The target was a helix-turn-helix domain protein from Treponema.

Target sequence: MTNEEIHRYVIEKIRLARISKGLSQLEVCTRGNFSQSFYTHVESGRNQPSLMTIIRIAEVLETNPREFFPESEIKSKSEIKKEIAALLEAL

Starting binder sequence: SAAEAARDRRDYRIARRLMDLFVFLVAMGADPEELRRMLRRYVRKAERVERRYARRLREGAEDAEELREMRRKLRDEIRQAREMIRRLSQ

This is the structural model for those sequences.
């Protein structure tokens, strides 16, 4: 994965974790003392958060920040689609 | 039974793995139409598993505490998948 793809992965995981906790973006901003515009732009991908920002977000979401990062082994899109097809058949 | 509990743990792990792979495809810019199709199939399958968990809990599953937690997390996974579908449709 490129650095940009890794950042998009992290942002997607953050957003999904927030939704799982039932929190609005405003609630995250309030609890974490983030500017609304800054946080909104992080989740949209417009702003790339620093590691410290990611850690602060993880604290608000009561989530281990390691869960936001991809595993070290990288597969191609083709390999990922193949694995998805096999797992969907198994499910 | 022990066999049912093992099957349900396996299905839970598969469902969790699938969501991680979908996030990879989103990050890598996969075709949104193809991704939506895969996610919709995931939701259908995951909902079937969730209903099976619910039924086992009603019938007095021996692994009820673990099963209840897996069901809660699976509902979160389904919610996440639906949100991904919604965003890909924009």
């Amino acid at each position: 994965m490129t650095n940009e793809e890794i950042h998009r992965y992290v942002i997607e995981k953050i957003r999904l974790a927030r939704i799982s906790k039932g929190l609005s973006q405003l609630e995250v901003c309030t609890r974490g003392n983030f500017s609304q515009s800054f946080y909104t732009h992080v989740e949209s991908g417009r702003n790339q958060p620093s590691l410290m920002t990611i850690i602060r977000i993880a604290e608000v979401l009561e989530t281990n920040p390691r869960e936001f990062f991809p595993e070290s082994e990288i597969k191609s899109k083709s390999e990922i689609k193949k694995e998805i097809a096999a797992l969907l058949e198994a499910l | 039974s022990a066999a049912e509990a093992a099957r349900d743990r396996r299905d839970y792990r598969i469902a969790r793995r699938l969501m991680d792979l979908f996030v990879f495809l989103v990050a890598m810019g996969a075709d949104p139409e193809e991704l939506r199709r895969m996610l919709r199939r995931y939701v259908r399958k995951a909902e079937r598993v969730e209903r099976r968990y619910a039924r086992r809990l009603r019938e007095g599953a021996e692994d009820a505490e673990e099963l209840r937690e897996m069901r809660r997390k699976l509902r979160d996974e389904i919610r996440q998948a639906r949100e991904m579908i919604r965003r890909l449709s924009q």

All structures and outcomes described here were computed rather than measured, and real binding may differ.

When it came to F to Y at position 22 and M to L at position 28, predicted binding got worse. On the binder's first helix, Y22 still met target I84, but L28 kept only K77 of the target's S76 and K77 pair. The binder shifted, and its D20 lost a hydrogen bond to target Y9. Branched leucine may have lacked methionine's reach, although the tyrosine could also have been responsible.

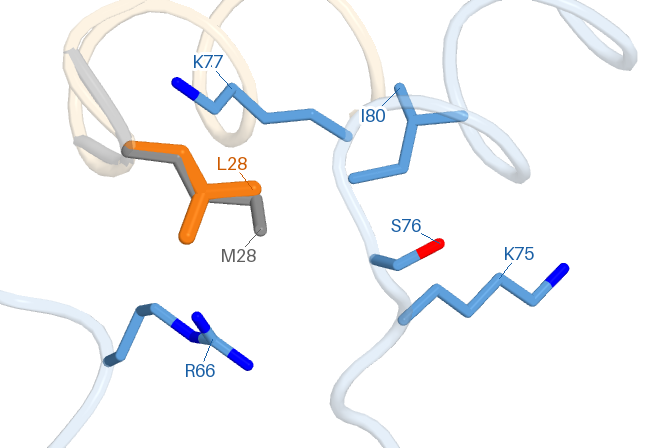
M to L at position 28, with the old side chain gray, the new one orange and target residues, including S76 and K77, blue. Only one of the repeated predictions is pictured each time, with dashes for its possible hydrogen bonds; the text follows the consensus of the predictions, so the two can differ.

For F to M at position 24 and A to R at position 54, the prediction was improved binding, and this mutant became the baseline. Binder M24 lay against target M1, Y9, P70 and I80, as the ring had, while binder R16 gained a salt bridge to target E67. Position 54, on the second helix, made no lasting contact before or after. A flexible side chain at 24 perhaps fitted better, but neither mutation was tested alone.

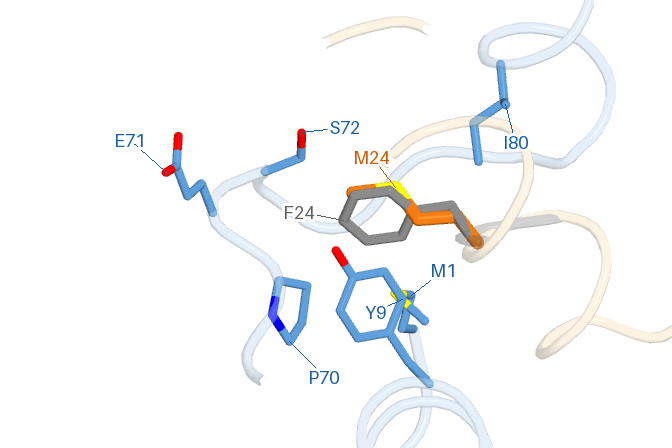
F to M at position 24, among target M1, Y9, P70 and I80.

With L to T at position 21, R to K at position 41 and K to H at position 45, the binder was predicted to hold far less tightly. Binder L21 had spanned target I80, E83 and I84, whereas the smaller, more polar threonine reached only I84. On the second helix, position 41 lost its salt bridge to target E89 and position 45 let go of target L88. The binder moved, with its grip on this target helix thinned at all three sites.

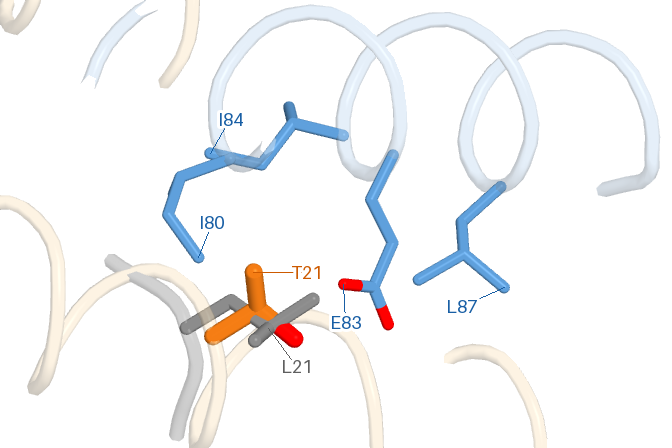
L to T at position 21, beside target I80, E83 and I84.

As for F to W at position 22, M to Q at position 28 and R to Q at position 87, computed binding got much worse. Binder W22 found no partner beyond target I84. Binder Q28 traded packing against target E5, S76 and I80 for a hydrogen bond to the K75 backbone, and Q87, on the third helix, left target R15. In the altered pose, the new polar bond probably did not repay the lost packing.

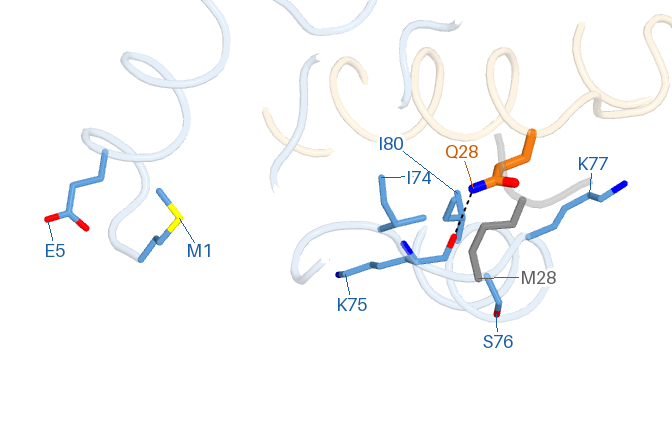
M to Q at position 28, near target E5, K75, S76 and K77.

The prediction for A to S at position 15, L to H at position 25 and R to M at position 41 was stronger binding, and all three were carried forward. Binder S15 stayed off the interface, H25 kept leucine's target partners K77, I80, K81 and I84, and M41 held target L88 without the E89 salt bridge. The binder settled differently, bringing its D20 to target F69 and its V23 to target L51 and I54, while losing salt bridges to target K13 and E67. The new nonpolar packing may have outweighed those losses.

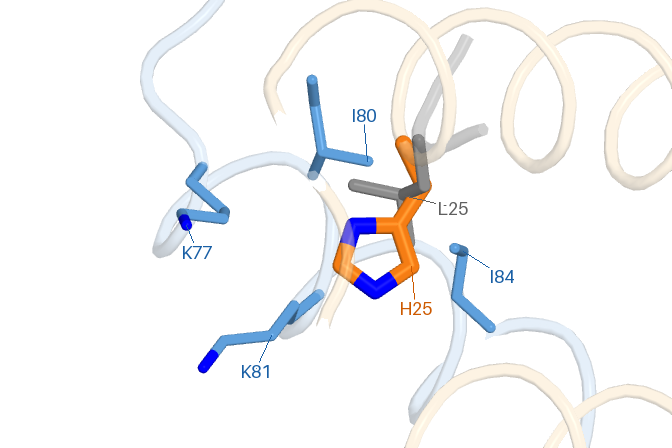
L to H at position 25, against target K77, I80, K81 and I84.

With H to L at position 25 and Y to F at position 42, the modelled binder held far less tightly. Binder L25 lacked histidine's contact with target K77, while F42 touched target L88 as well as L91. The overall pose persisted, though binder V23 lost target I54 and binder G29 lost a backbone hydrogen bond to target K77. These modest exchanges did not readily explain so large a decline.

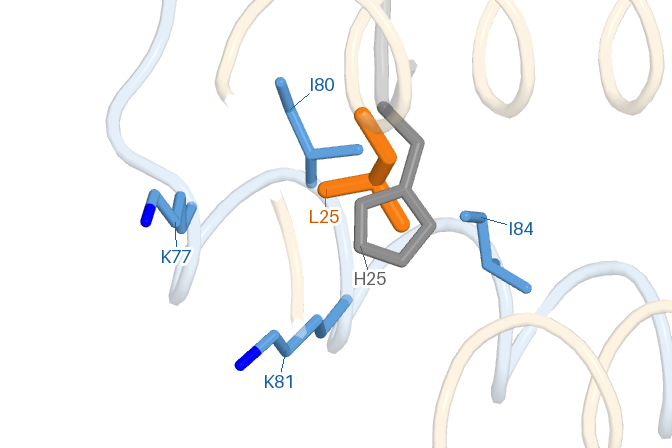
H to L at position 25, with target K77, I80, K81 and I84.

When it came to M to F at position 28, M to R at position 38 and Q to I at position 80, predicted binding fell sharply. The binder shifted, and its F28 spread across target M1, E5, S76, K77 and I80. However, binder R38 brought a charge beside nonpolar target I84 and L88, and isoleucine could not replace the hydrogen bonds from binder Q80 to the backbone of target M52 and T53. Either cost might have overwhelmed the ring's added packing.

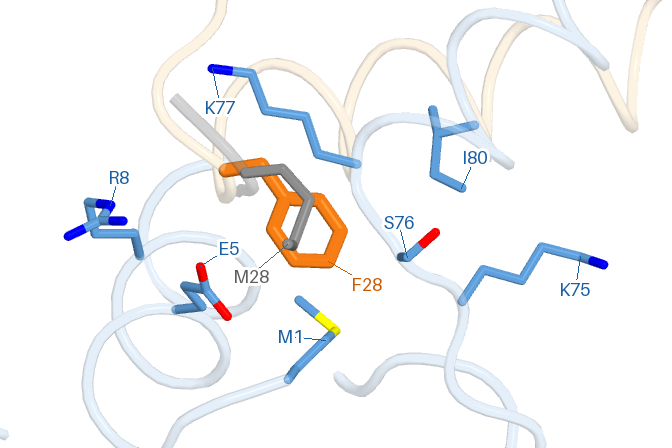
M to F at position 28, among target M1, E5, S76, K77 and I80.

For H to L at position 25, Y to F at position 42 and E to A at position 83, computed binding improved, giving a new baseline. The first two mutations had fared badly as a pair, so the alanine made the difference in this setting. Binder position 83 moved from target M52 to I19, and in the new pose binder R16, R17 and D20 formed salt bridges with target E67, E71 and K13, respectively. A small, uncharged side chain plausibly let the third helix rest more comfortably against target I19.

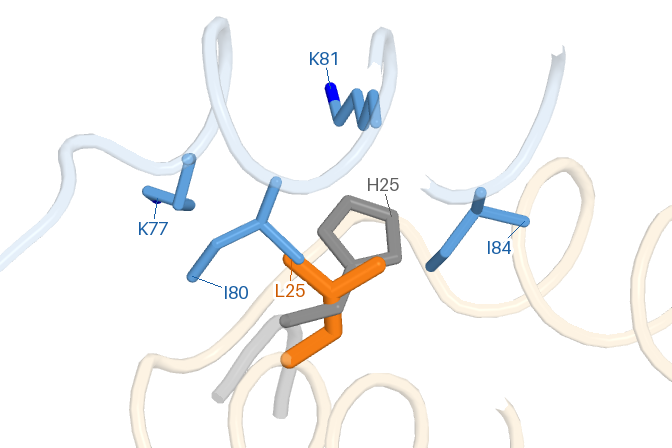
H to L at position 25, with the old binder overlaid on the new pose beside target K77, I80, K81 and I84.

With A to W at position 30, R to L at position 79 and Q to V at position 80, the binder was expected to bind much more weakly. W30, in a binder loop, reached target K77 and K81, but binder L25 lost both. On the third helix, the nonpolar replacements stayed against target L16 and S20 yet gave up their hydrogen bonds there, suggesting that this patch needed polar partners.

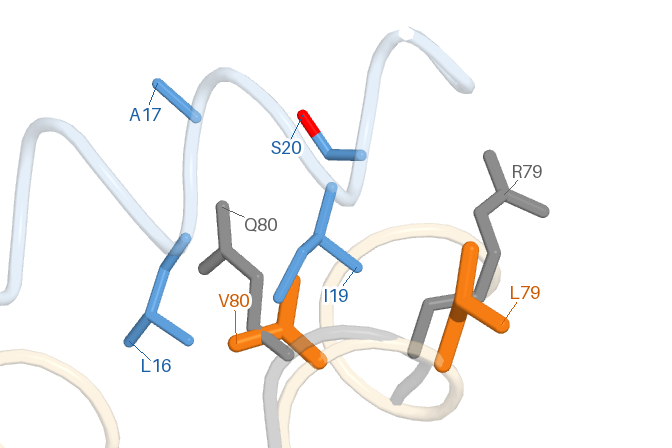
Q to V at position 80 and R to L at position 79, near target L16, I19 and S20.

As for I to V at position 14, L to V at position 25 and D to K at position 76, modelled binding got much worse. Binder V14 lost target A90, V25 retained only target I80, and K76 left target S20 as the pose changed. Valine was probably too short to span the surface that leucine had covered at position 25.

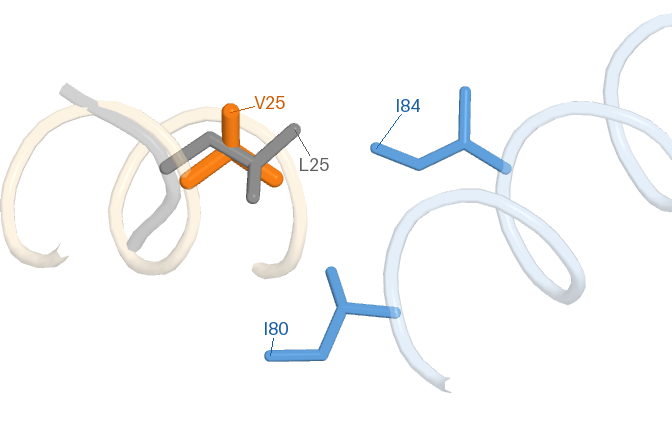
L to V at position 25, beside target I80 and I84.

The prediction for D to Y at position 20 and R to W at position 87 was greatly weakened binding. Binder D20 and R87 had formed salt bridges with target K13 and E12, respectively. In a displaced pose, the tyrosine met target I6 and F69 and the tryptophan met target M52. Aromatic packing seemed a poor substitute for the paired charges.

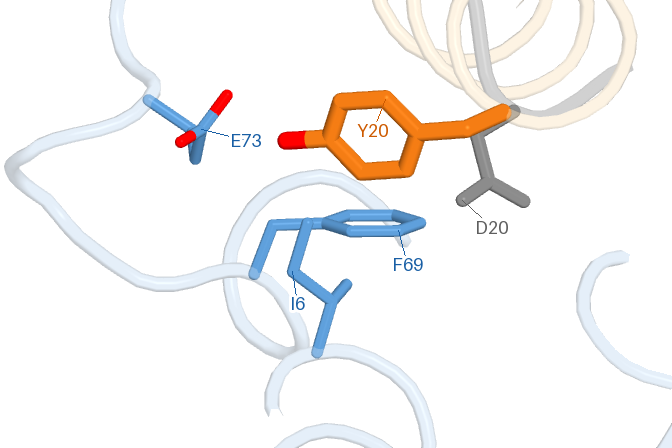
D to Y at position 20, near target I6, F69 and E73.

With R to K at position 16 and A to W at position 27, the binder appeared far weaker in the prediction. Lysine kept the charge but not the salt bridge to target E67. Binder A27 had nestled against target R8 and Y9, hydrogen bonding to R8 through its backbone. Tryptophan presumably could not fit there, and it lay against target I55, E59 and P65 in a rearranged complex.

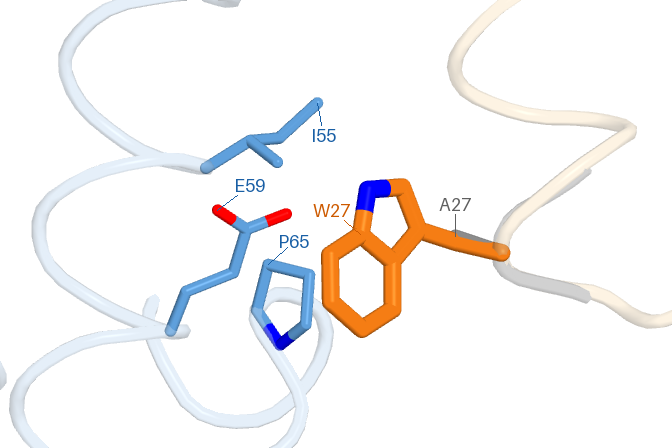
A to W at position 27, with target I55, E59 and P65.

When it came to R to I at position 10 and A to D at position 30, predicted binding dropped steeply. Binder R10 had only grazed target A90, and isoleucine made no stable contact. Binder D30 gained a salt bridge to target K81, while the one from binder R16 to target E67 disappeared. The contacts left the size of the drop unexplained.

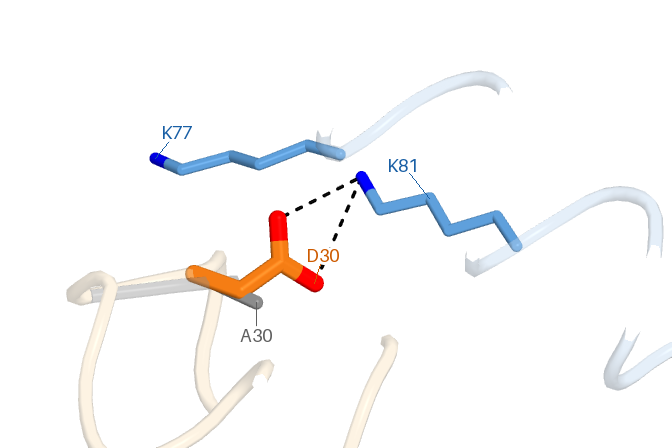
A to D at position 30, beside target K77 and K81.

For V to T at position 23, M to I at position 28 and D to E at position 76, computed binding was far below the baseline. Binder T23 left target Y9, E12 and K13 for F69, I28 kept only target K77, and E76 lost target S20. Conservative as the mutations looked, together they moved the binder and broke its salt bridges to target K13, E67 and E71.

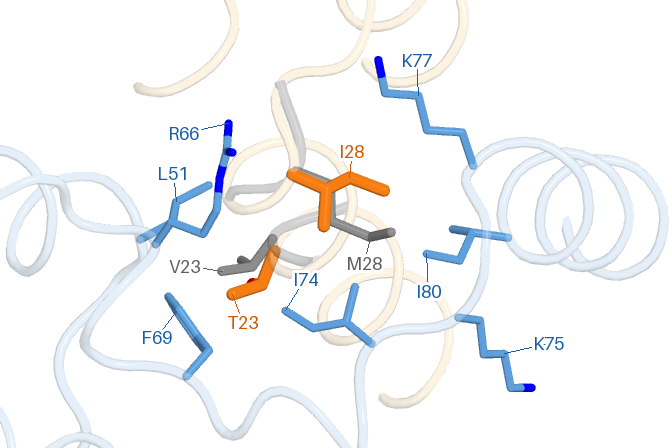
M to I at position 28 and V to T at position 23, near target F69, K77 and I80.

With A to M at position 46, Q to V at position 80 and A to L at position 83, the binder was predicted to bind less tightly. Binder M46 made fuller contact with target L91, and L83 stayed on target I19. Binder V80 again gave up the hydrogen bonds to target L16 and S20, a loss the added packing apparently did not offset.

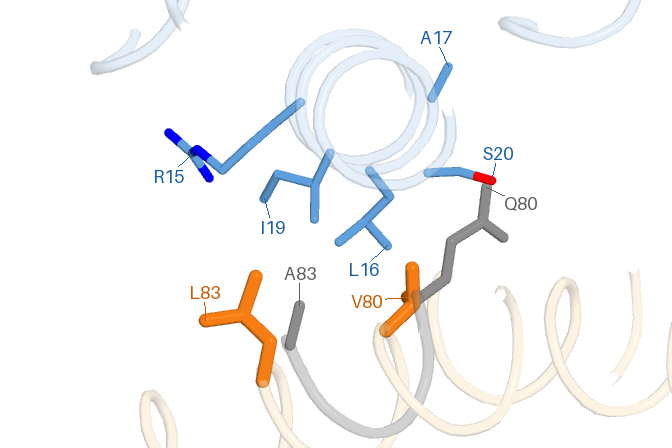
Q to V at position 80 and A to L at position 83, near target L16, I19 and S20.

As for L to K at position 25, A to S at position 83 and R to M at position 87, expected binding got much worse. Binder K25 kept target I80 and I84 but lost K77 and K81, possibly through repulsion between lysines. The pose changed, with binder S83 scarcely reaching target I19 and M87 resting there, without arginine's salt bridge to target E12.

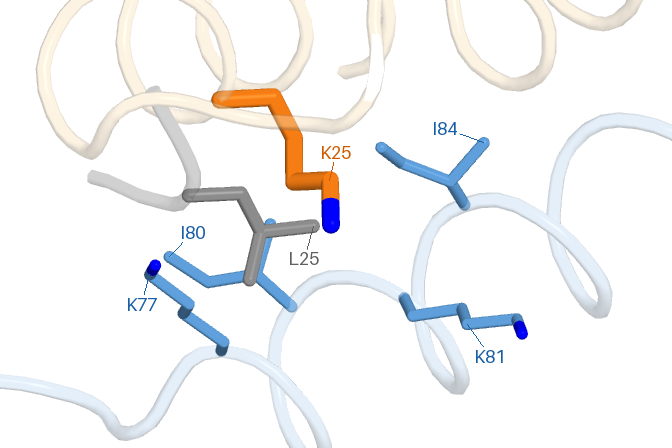
L to K at position 25, among target K77, I80, K81 and I84.

The prediction for R to N at position 17, V to W at position 23 and A to L at position 46 was much weaker binding. Binder N17 lost the salt bridges to target E71 and E83, while L46, like alanine, only brushed target L91. Binder W23, probably too bulky for valine's place against target Y9, E12 and K13, met target M52 in a shifted pose.

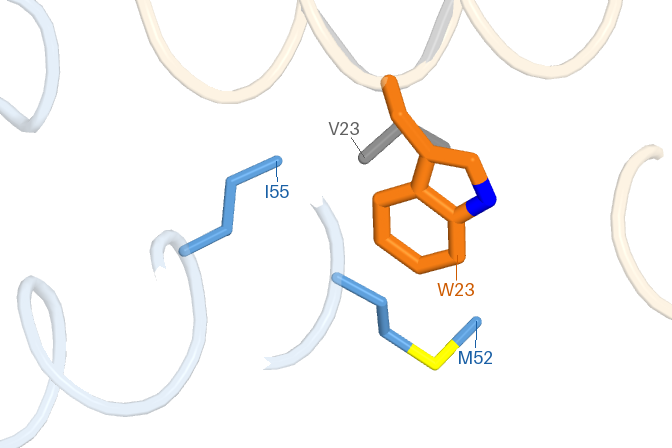
V to W at position 23, beside target M52 and I55.

The best design overall, predicted to bind far better than the starting binder, carried A to S at position 15, F to M at position 24, R to M at position 41, Y to F at position 42, A to R at position 54 and E to A at position 83.

Its sequence: SAAEAARDRRDYRISRRLMDLFVMLVAMGADPEELRRMLRMFVRKAERVERRYRRRLREGAEDAEELREMRRKLRDEIRQARAMIRRLSQ

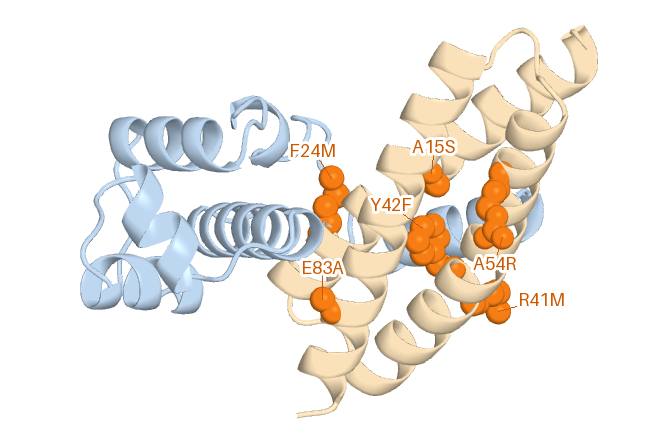
The final complex, with the target pale blue, the binder pale orange and the side chains that differ from the start as orange spheres.

The predictions favored a binder that covered the target helix from K77 to L91 with nonpolar side chains, supplied by I14, L18, L21, F22, M24, L25 and M28 on its first helix and M38, M41 and F42 on its second, with K45 bonding to the target backbone. Against target R8, Y9, E12 and K13, they favored compact residues, valine at binder position 23 and alanine at 27. Around this packing, the preferred design paired binder R16, R17, D20 and R87 with opposite charges, offered hydrogen bonds from R79 and Q80 to the target's L16 and S20 patch, and set A83 against target I19.

The predictions disfavored mutants with shorter side chains at binder positions 21 or 25, lysine at 25, tryptophan at 23 or 27, nonpolar residues at 80, or any tested replacement of M28 or R87. Because these mutations came in groups, each preference remained an inference.